User: The target is the enamine deaminase RidA from Actinomycetes.

Target sequence: MYLAGQCPVAADGSVAEGVLPQVDQVVANTAAALEFAGAEPADVVRTVVYVVTADRAVLSEVWDRLTGSEIGEAFTSASTLVGVAQLGFEGQLVELDVTAALD

Starting minibinder: GRLVKLGSLPVGGRVFNFVIVVRDPDRAIEKIIKLLEENLSEKEIEKNLKENGGAAILKNKDVKMRIVAANASAKEFVDAIKELRRQLEALQ

Backbone model:
Amino acid sequence: MYLAGQCPVAADGSVAEGVLPQVDQVVANTAAALEFAGAEPADVVRTVVYVVTADRAVLSEVWDRLTGSEIGEAFTSASTLVGVAQLGFEGQLVELDVTAALD
Amino acid sequence: GRLVKLGSLPVGGRVFNFVIVVRDPDRAIEKIIKLLEENLSEKEIEKNLKENGGAAILKNKDVKMRIVAANASAKEFVDAIKELRRQLEALQ
Repeated sequence: MYLAGQCPVAADGSVAEGVLPQVDQVVANTAAALEFAGAEPADVVRTVVYVVTADRAVLSEVWDRLTGSEIGEAFTSASTLVGVAQLGFEGQLVELDVTAALD
Repeated sequence: GRLVKLGSLPVGGRVFNFVIVVRDPDRAIEKIIKLLEENLSEKEIEKNLKENGGAAILKNKDVKMRIVAANASAKEFVDAIKELRRQLEALQ
């Protein structure tokens, strides 16, 4: 099964300007999704983090923001952090693909 | 155990965010497709959205799913469900 990951779209359909504000929105969206699933960040077994950048310093900033967030424990799992040329939605700078497993 | 997948899908110029929980991951794609096929009625989706604060919450014995999209009509939610089904069928 293939779905795009969590996108930084707010409840009103807007996408914030700037990578770190988009990370914050993806964090909020992911936390809400995990809550619905009855999962906690610690139940996450795999993440893929896509960032629109050619600059590894930007990747580090995103990683630090994610690992320090309310879902930070998700990133103790098997995680991939990658810079890409573009993502699928206008203005999108970050995308977070999350898989969790529950007993 | 249970498998949880978070994702999104662009349909008709909107982003639809999905949370999919499968109770037993064996034959997960088939189980998800069955749930989507059970939820193609616009009238029932409209009721679902009203009952669940603008989110669509779909479930059967094998799968539960939450779908969120900003400013989408019931018809647009059904279109997204059809598109997800189509993409999953292509994997089989």

None of these binders has been made or tested, so all structures and binding effects are predictions.

What does V19L do?

Reply: The modelled interaction gets weaker. Val19, on the binder's second strand, rests against Ala33 and Phe36 of a target helix. Leucine may be too long for that space, but the mutant has no reliable pose to confirm this. The starting sequence remains the working design.

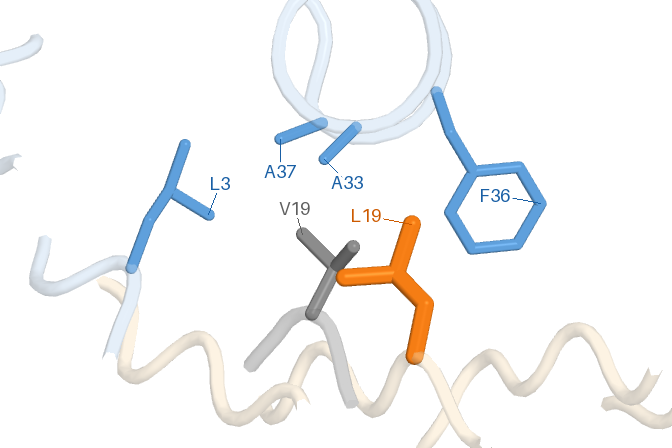
V19L is shown near target Ala33, Phe36 and Ala37, with the old side chain gray, the new one orange and target residues blue. Throughout, dashed lines are the polar contacts of just the one model drawn; the description keeps to bonds found in a majority of the models.

User: What about L6I/P10Q/V15P?

Reply: The modelled interaction becomes much stronger, and this mutant is now the working design. On the binder's first strand, Ile6 keeps leucine's contacts with target Gln6 and Ala33, trades Thr30 for Leu34 and Val98, and forms a backbone hydrogen bond with Val98. Isoleucine's branched shape suits strands, which may help this pairing.

Further along, Gln10 still touches target Phe89 and adds a hydrogen bond to the Gly88 backbone. On the second strand, Pro15 adds target Cys7 to valine's contacts with Val9 and Phe89. Binder Ser8 also gains backbone pairing with target Gly5, while binder Asn17 engages Gln6 and Cys7. No single mutation can be given the credit.

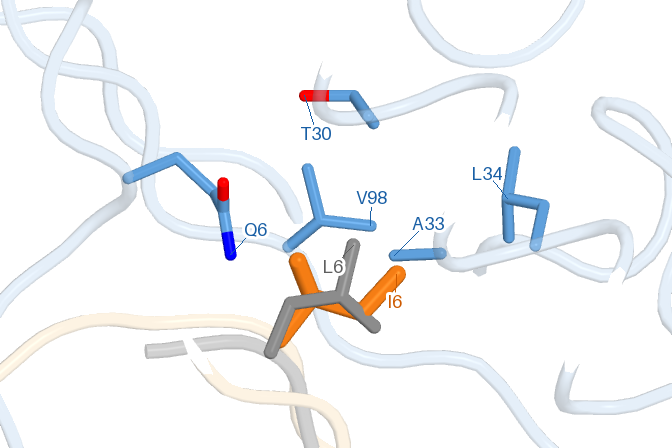
L6I is shown with target Gln6, Thr30, Ala33, Leu34 and Val98.

User: How does G7A/N17E/N71D compare with that?

Reply: It makes the modelled interaction much weaker. Ala7, on the binder's first strand, loses glycine's backbone hydrogen bond to target Gln6. On the second strand, Glu17 bonds to Gln6 but gives up asparagine's bond to the target's Cys7 backbone. In a binder loop, Asp71 loses its predecessor's bond to the backbone of target Asp12, possibly because the two acids repel.

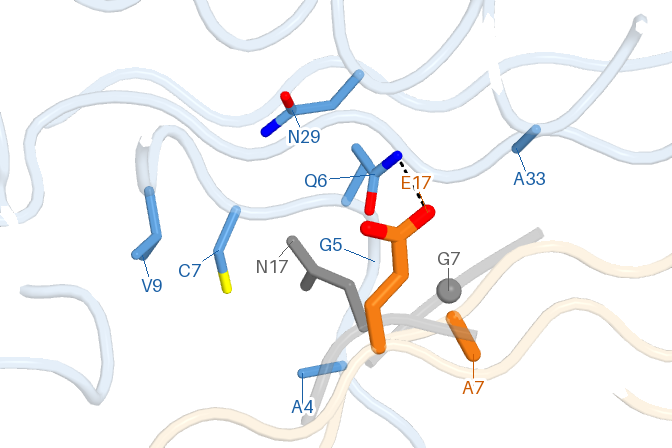
N17E and G7A appear with target residues including Gly5, Gln6 and Cys7.

User: And K64M?

Reply: The result is a weaker modelled interaction. Lys64, on the binder's fourth strand, lies against target Phe36 and hydrogen-bonds to its backbone. Methionine preserves the nonpolar contact but has no amino group to donate that bond, which likely explains the loss.

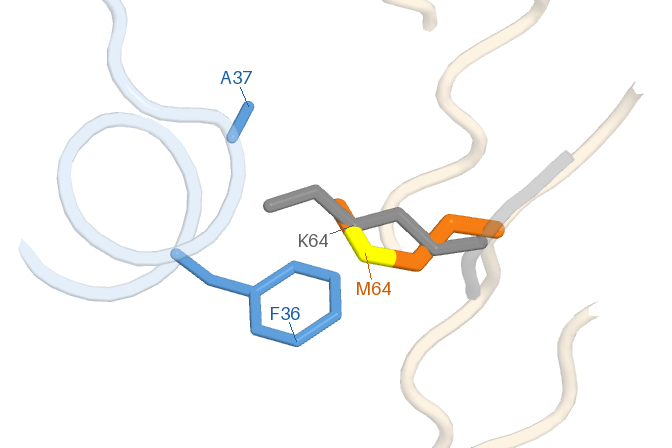
K64M is drawn beside target Phe36 and Ala37.

User: What happens with R2K/G7I/I20M?

Reply: The modelled interaction weakens sharply, and no dependable pose emerges. In the working design, first-strand Arg2 pairs with target Leu102 and hydrogen-bonds to the Ala37 backbone, which lysine might not reach. Isoleucine could crowd the spot where binder Gly7 meets target Gln6. Second-strand Ile20 only grazes target Leu3. The cause is unresolved.

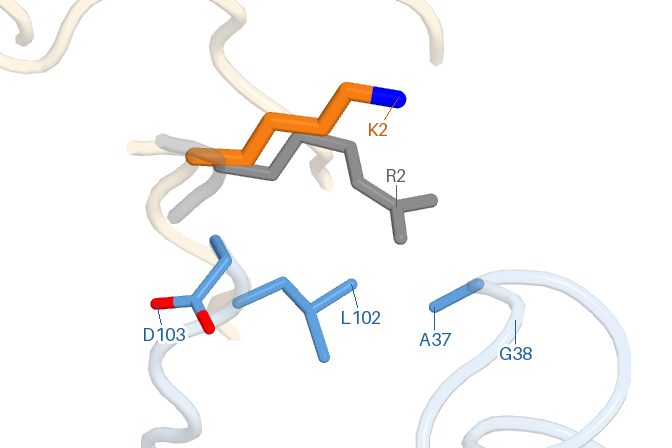
R2K is shown with target Ala37, Gly38, Leu102 and Asp103.

User: What is the effect of S8A/M65S/L88F?

Reply: This mutant has a far weaker modelled interaction and an uncertain placement. Alanine removes the hydroxyl with which first-strand Ser8 bonds to the target's Gly5 backbone. Fourth-strand Met65 has little contact with target Phe36, while Leu88, on the binder's third helix, touches target Met1. Changing their sizes might also disturb the binder's own packing.

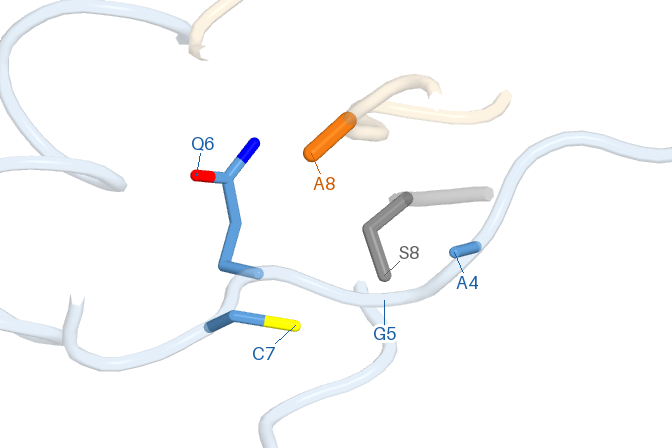
S8A appears alongside target Ala4, Gly5, Gln6 and Cys7.

User: How about L3M/K5G/S8Y?

Reply: The modelled interaction is much weaker. All three lie on the binder's first strand. Position 3 is marginal to the interface before and after, but Gly5 loses lysine's salt bridge to target Asp97 and its contacts with Met1 and Leu3. Tyr8 reaches target Cys7 and Phe89 but loses serine's hydrogen bonds to Ala4 and Gly5. Binder Val4 also stops pairing with target Ala100, suggesting the strand has loosened.

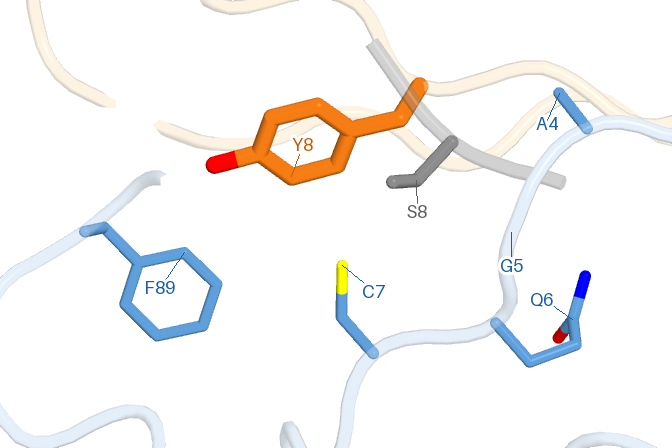
S8Y is drawn with target residues including Ala4, Gly5, Cys7 and Phe89.

User: What comes of F18Y/V21T/N71Q?

Reply: A much weaker modelled interaction. On the binder's second strand, Tyr18 keeps the backbone bond to target Gln6 but loses phenylalanine's contact with Leu3, and Thr21 only skims target Ala37, where valine sat snugly. Both add hydroxyls at nonpolar contacts, which may be costly. The longer Gln71 also loses asparagine's bond to target Asp12.

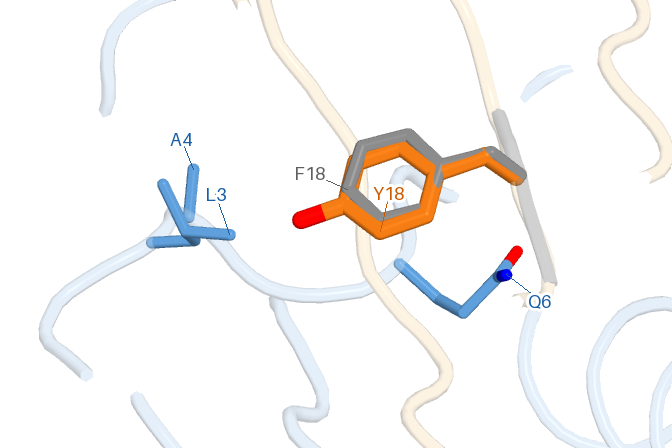
F18Y is shown near target Leu3, Ala4 and Gln6.

User: And P15K by itself?

Reply: The modelled interaction drops considerably. Lysine retains proline's contacts with target Cys7 and Phe89 but loses Val9. Nearby, binder Gln10 leaves Phe89 and binder Asn17 loses its bond to Cys7. This nonpolar patch seems to suit a compact residue better than a long, charged one.

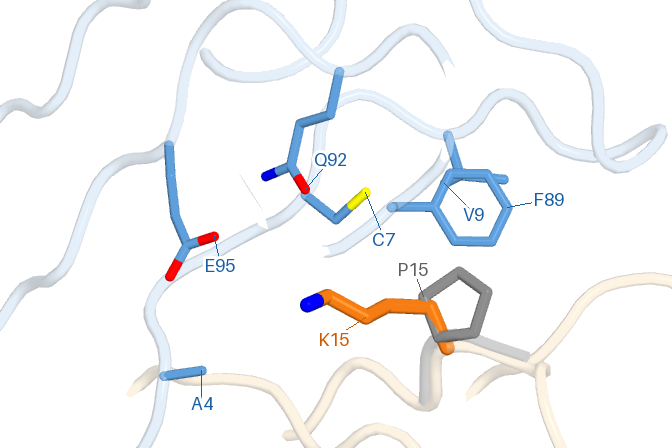
P15K appears with target residues including Cys7, Val9 and Phe89.

User: What does S8M do alone?

Reply: It greatly weakens the modelled interaction. Methionine keeps the backbone pairing with target Ala4 and Gly5 and adds side-chain contact with Ala4 and Cys7. However, serine's hydroxyl bond to Gly5 disappears, and binder Asn17 loses its hold on target Gln6 and Cys7. A small hydrogen-bond donor appears more useful here than nonpolar bulk.

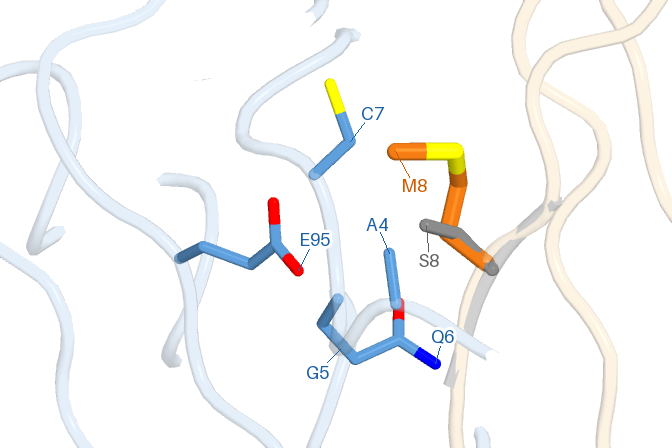
S8M is drawn with target Ala4, Gly5, Gln6, Cys7 and Glu95.

User: How does I6V/N17D/L91T fare?

Reply: Its modelled interaction is far weaker. The shorter binder Val6 still pairs with the target's Val98 backbone, but loses side-chain contact with Leu34 and Val98. Asp17 lacks asparagine's donor group and no longer bonds to target Cys7. On the binder's third helix, Thr91 gives up leucine's contact with target Met1. Each loss could contribute.

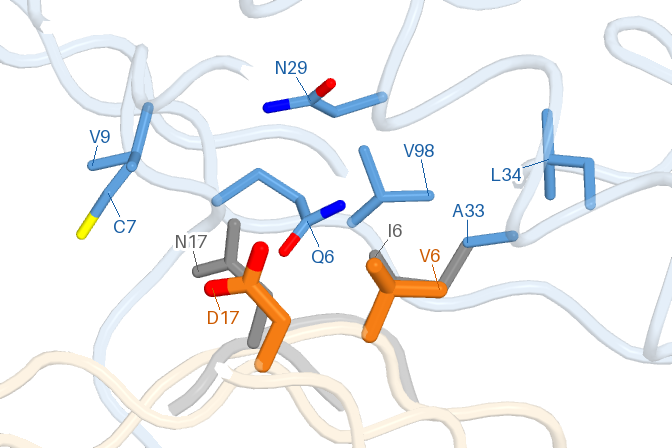
I6V and N17D are shown with target residues including Gln6, Cys7, Leu34 and Val98.

User: What about I6W/A70I/N71H?

Reply: The modelled interaction becomes much weaker, with no trustworthy pose. Tryptophan may overfill the space that binder Ile6 occupies among target Ala33, Leu34 and Val98. The other mutations enlarge the binder's loop residues Ala70 and Asn71, which both meet target Asp12. Crowding is plausible at either site but cannot be confirmed.

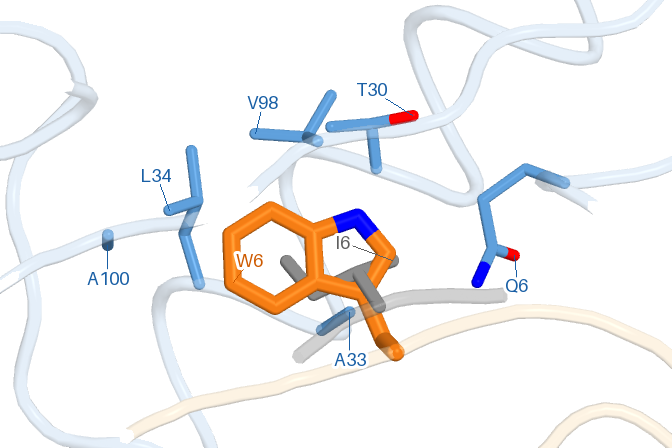
I6W appears among target residues including Ala33, Leu34 and Val98.

User: And N17Q/M65I/R66Q?

Reply: These weaken the modelled interaction markedly. Binder Gln17 keeps an amide but loses the bond to target Cys7 and close contact with Gln6, perhaps because it is too long. On the fourth strand, Ile65 remains peripheral and Gln66 touches target Phe36 as arginine did. The contacts point toward position 17 without isolating it.

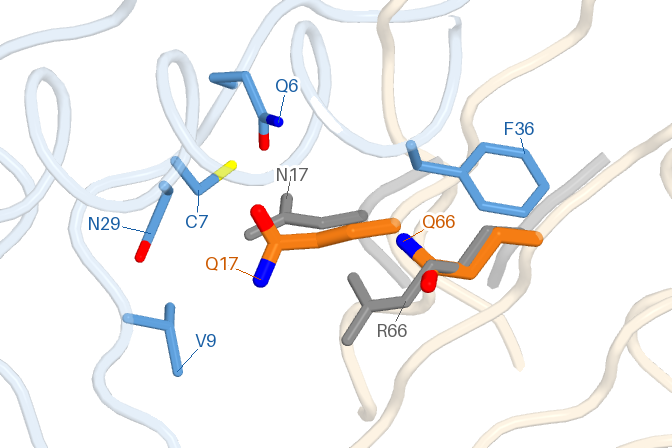
N17Q and R66Q are drawn with target residues including Gln6, Cys7 and Phe36.

User: What happens with K64F?

Reply: The modelled interaction is much weaker. Like methionine, phenylalanine touches target Phe36 but cannot replace lysine's bond to its backbone. Binder Val4 gains contact with target Leu102, while binder Asn17 loses its bond to Cys7 and binder Ala70 leaves Asp12. The bulky ring may shift the whole binder.

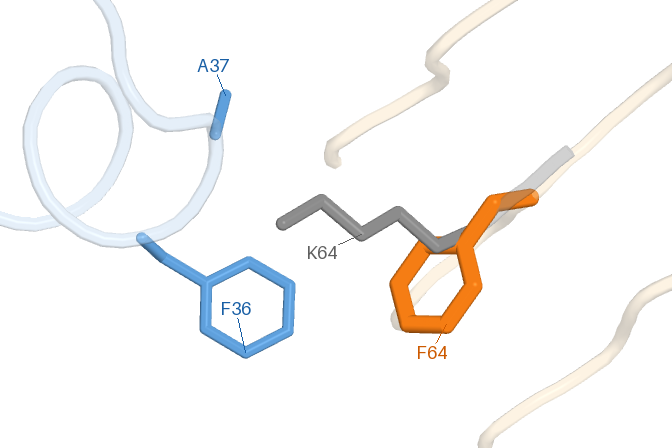
K64F is shown beside target Phe36 and Ala37.

User: How does G1W/R2W/K64L turn out?

Reply: The modelled interaction falls steeply, and the binder cannot be placed reliably. Its terminal Gly1 only brushes target Leu102 and Asp103. Arg2 and Lys64, however, bond to the backbone of target Ala37 and Phe36 at the end of a helix, where exposed carbonyls generally welcome positive donors. Losing both charges is a plausible cause, as is the tryptophans' bulk.

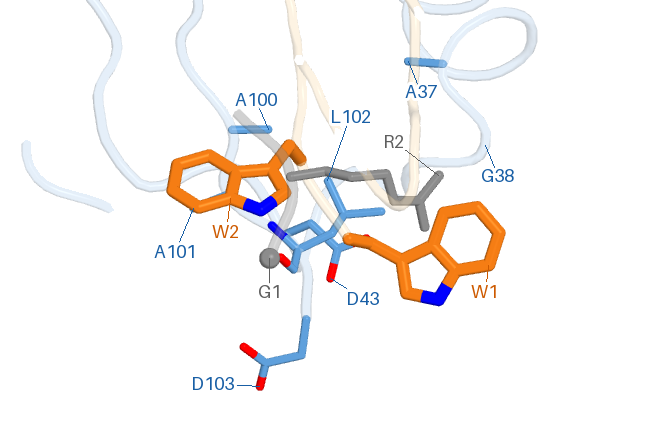
R2W and G1W are laid onto the earlier design's pose near target Ala37, Gly38, Leu102 and Asp103.

User: What about A70G?

Reply: The mutation leaves the modelled interaction far weaker. Binder Ala70 rests against target Asp12, whereas glycine makes only glancing contact with the target loop from Ala10 to Gly13. Removing the methyl group probably costs a close fit and makes the binder's loop more flexible.

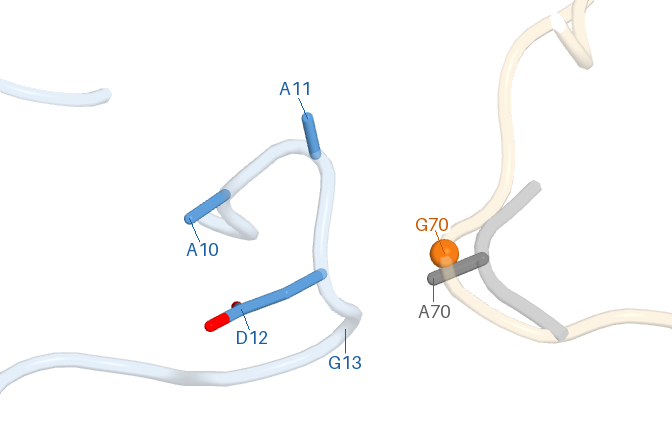
A70G appears with target Ala10, Ala11, Asp12 and Gly13.

User: What does L9V do?

Reply: The modelled interaction gets much stronger, making this the new working design. Neither leucine nor valine at this first-strand position makes steady contact with the target, and binder Gly7 and Phe18 actually lose their backbone bonds to target Gln6. The contacts therefore do not explain the gain. Valine's preference for strands may steady the binder, though that is only an inference.

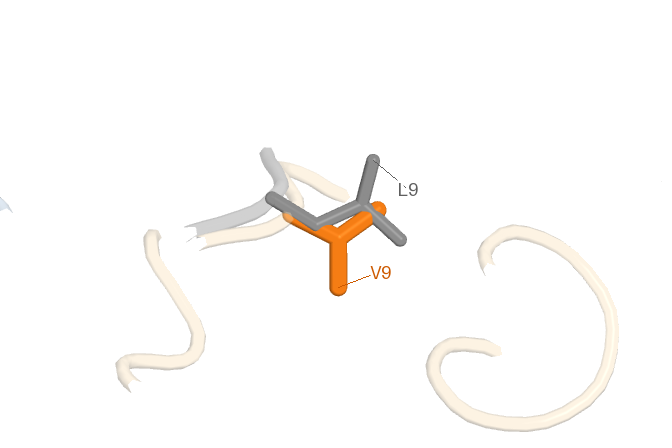
L9V is shown with no target residue close enough to be drawn.

User: And R66P on top of that?

Reply: The modelled interaction weakens substantially. Proline still touches target Phe36, but it lacks a backbone NH and may distort the binder's fourth strand. Binder Lys64 loses its bond to Phe36, Val19 loses contact with that same residue, and Leu84 leaves target Leu3. New contacts from binder Val4 to target Leu102 and binder Ile29 to target Met1 do not compensate.

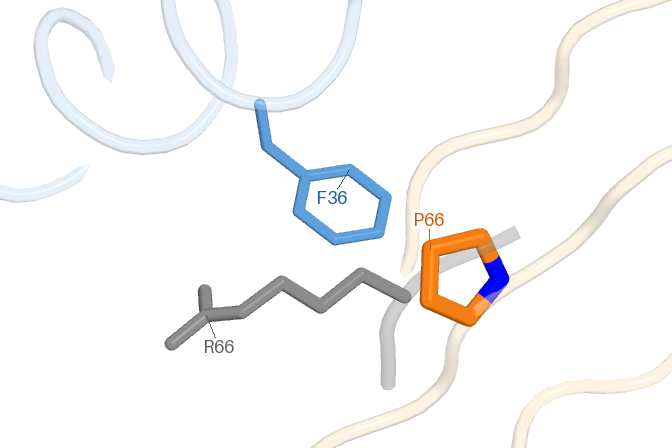
R66P is drawn beside target Phe36.

User: Which design is best overall, and what does this target want from a binder?

Reply: The best carries L6I/L9V/P10Q/V15P. Its modelled interaction is much stronger than the starting design's, and its interface is predicted with confidence.

Final sequence: GRLVKIGSVQVGGRPFNFVIVVRDPDRAIEKIIKLLEENLSEKEIEKNLKENGGAAILKNKDVKMRIVAANASAKEFVDAIKELRRQLEALQ

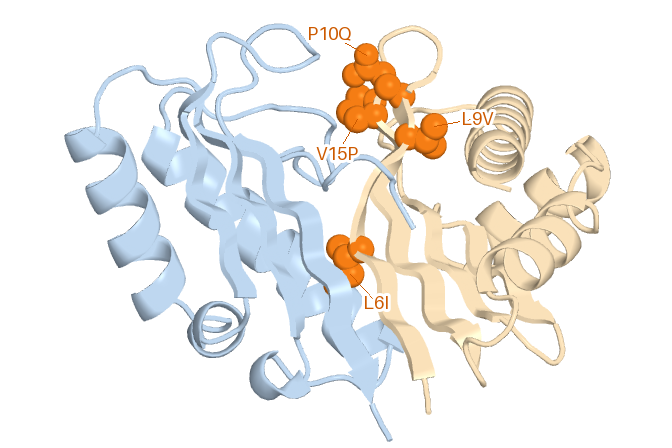
The final complex shows the target in pale blue and the binder in pale orange, with side chains that differ from the start as orange spheres.

The predictions favor a binder whose first strand pairs with the target backbone, through Arg2, Val4 and Ile6 to target Leu102, Ala100 and Val98, and through Ser8 to target Ala4 and Gly5. Binder Lys5 adds a salt bridge to target Asp97. Valine is preferred over leucine at binder position 9, despite having no steady target contact.

They also favor closely fitted nonpolar side chains: binder Ile6 against target Leu34 and Val98, Pro15 against Val9 and Phe89, Val19 against Ala33 and Phe36, and Ala70 against Asp12. Binder Phe18, Leu84, Leu88 and Leu91 cover the target's Met1 to Leu3 stretch.

Polar positions seem to need donors of the proper length for the target backbone. Single mutations support binder Ser8, which bonds to Gly5, and Lys64, which bonds to Phe36. The case for binder Arg2, Asn17 and Asn71 rests on combined mutations and is less certain.

The predictions argue against replacing these donors with nonpolar groups, lengthening binder Val19, or putting lysine at position 15, proline at 66 or glycine at 70.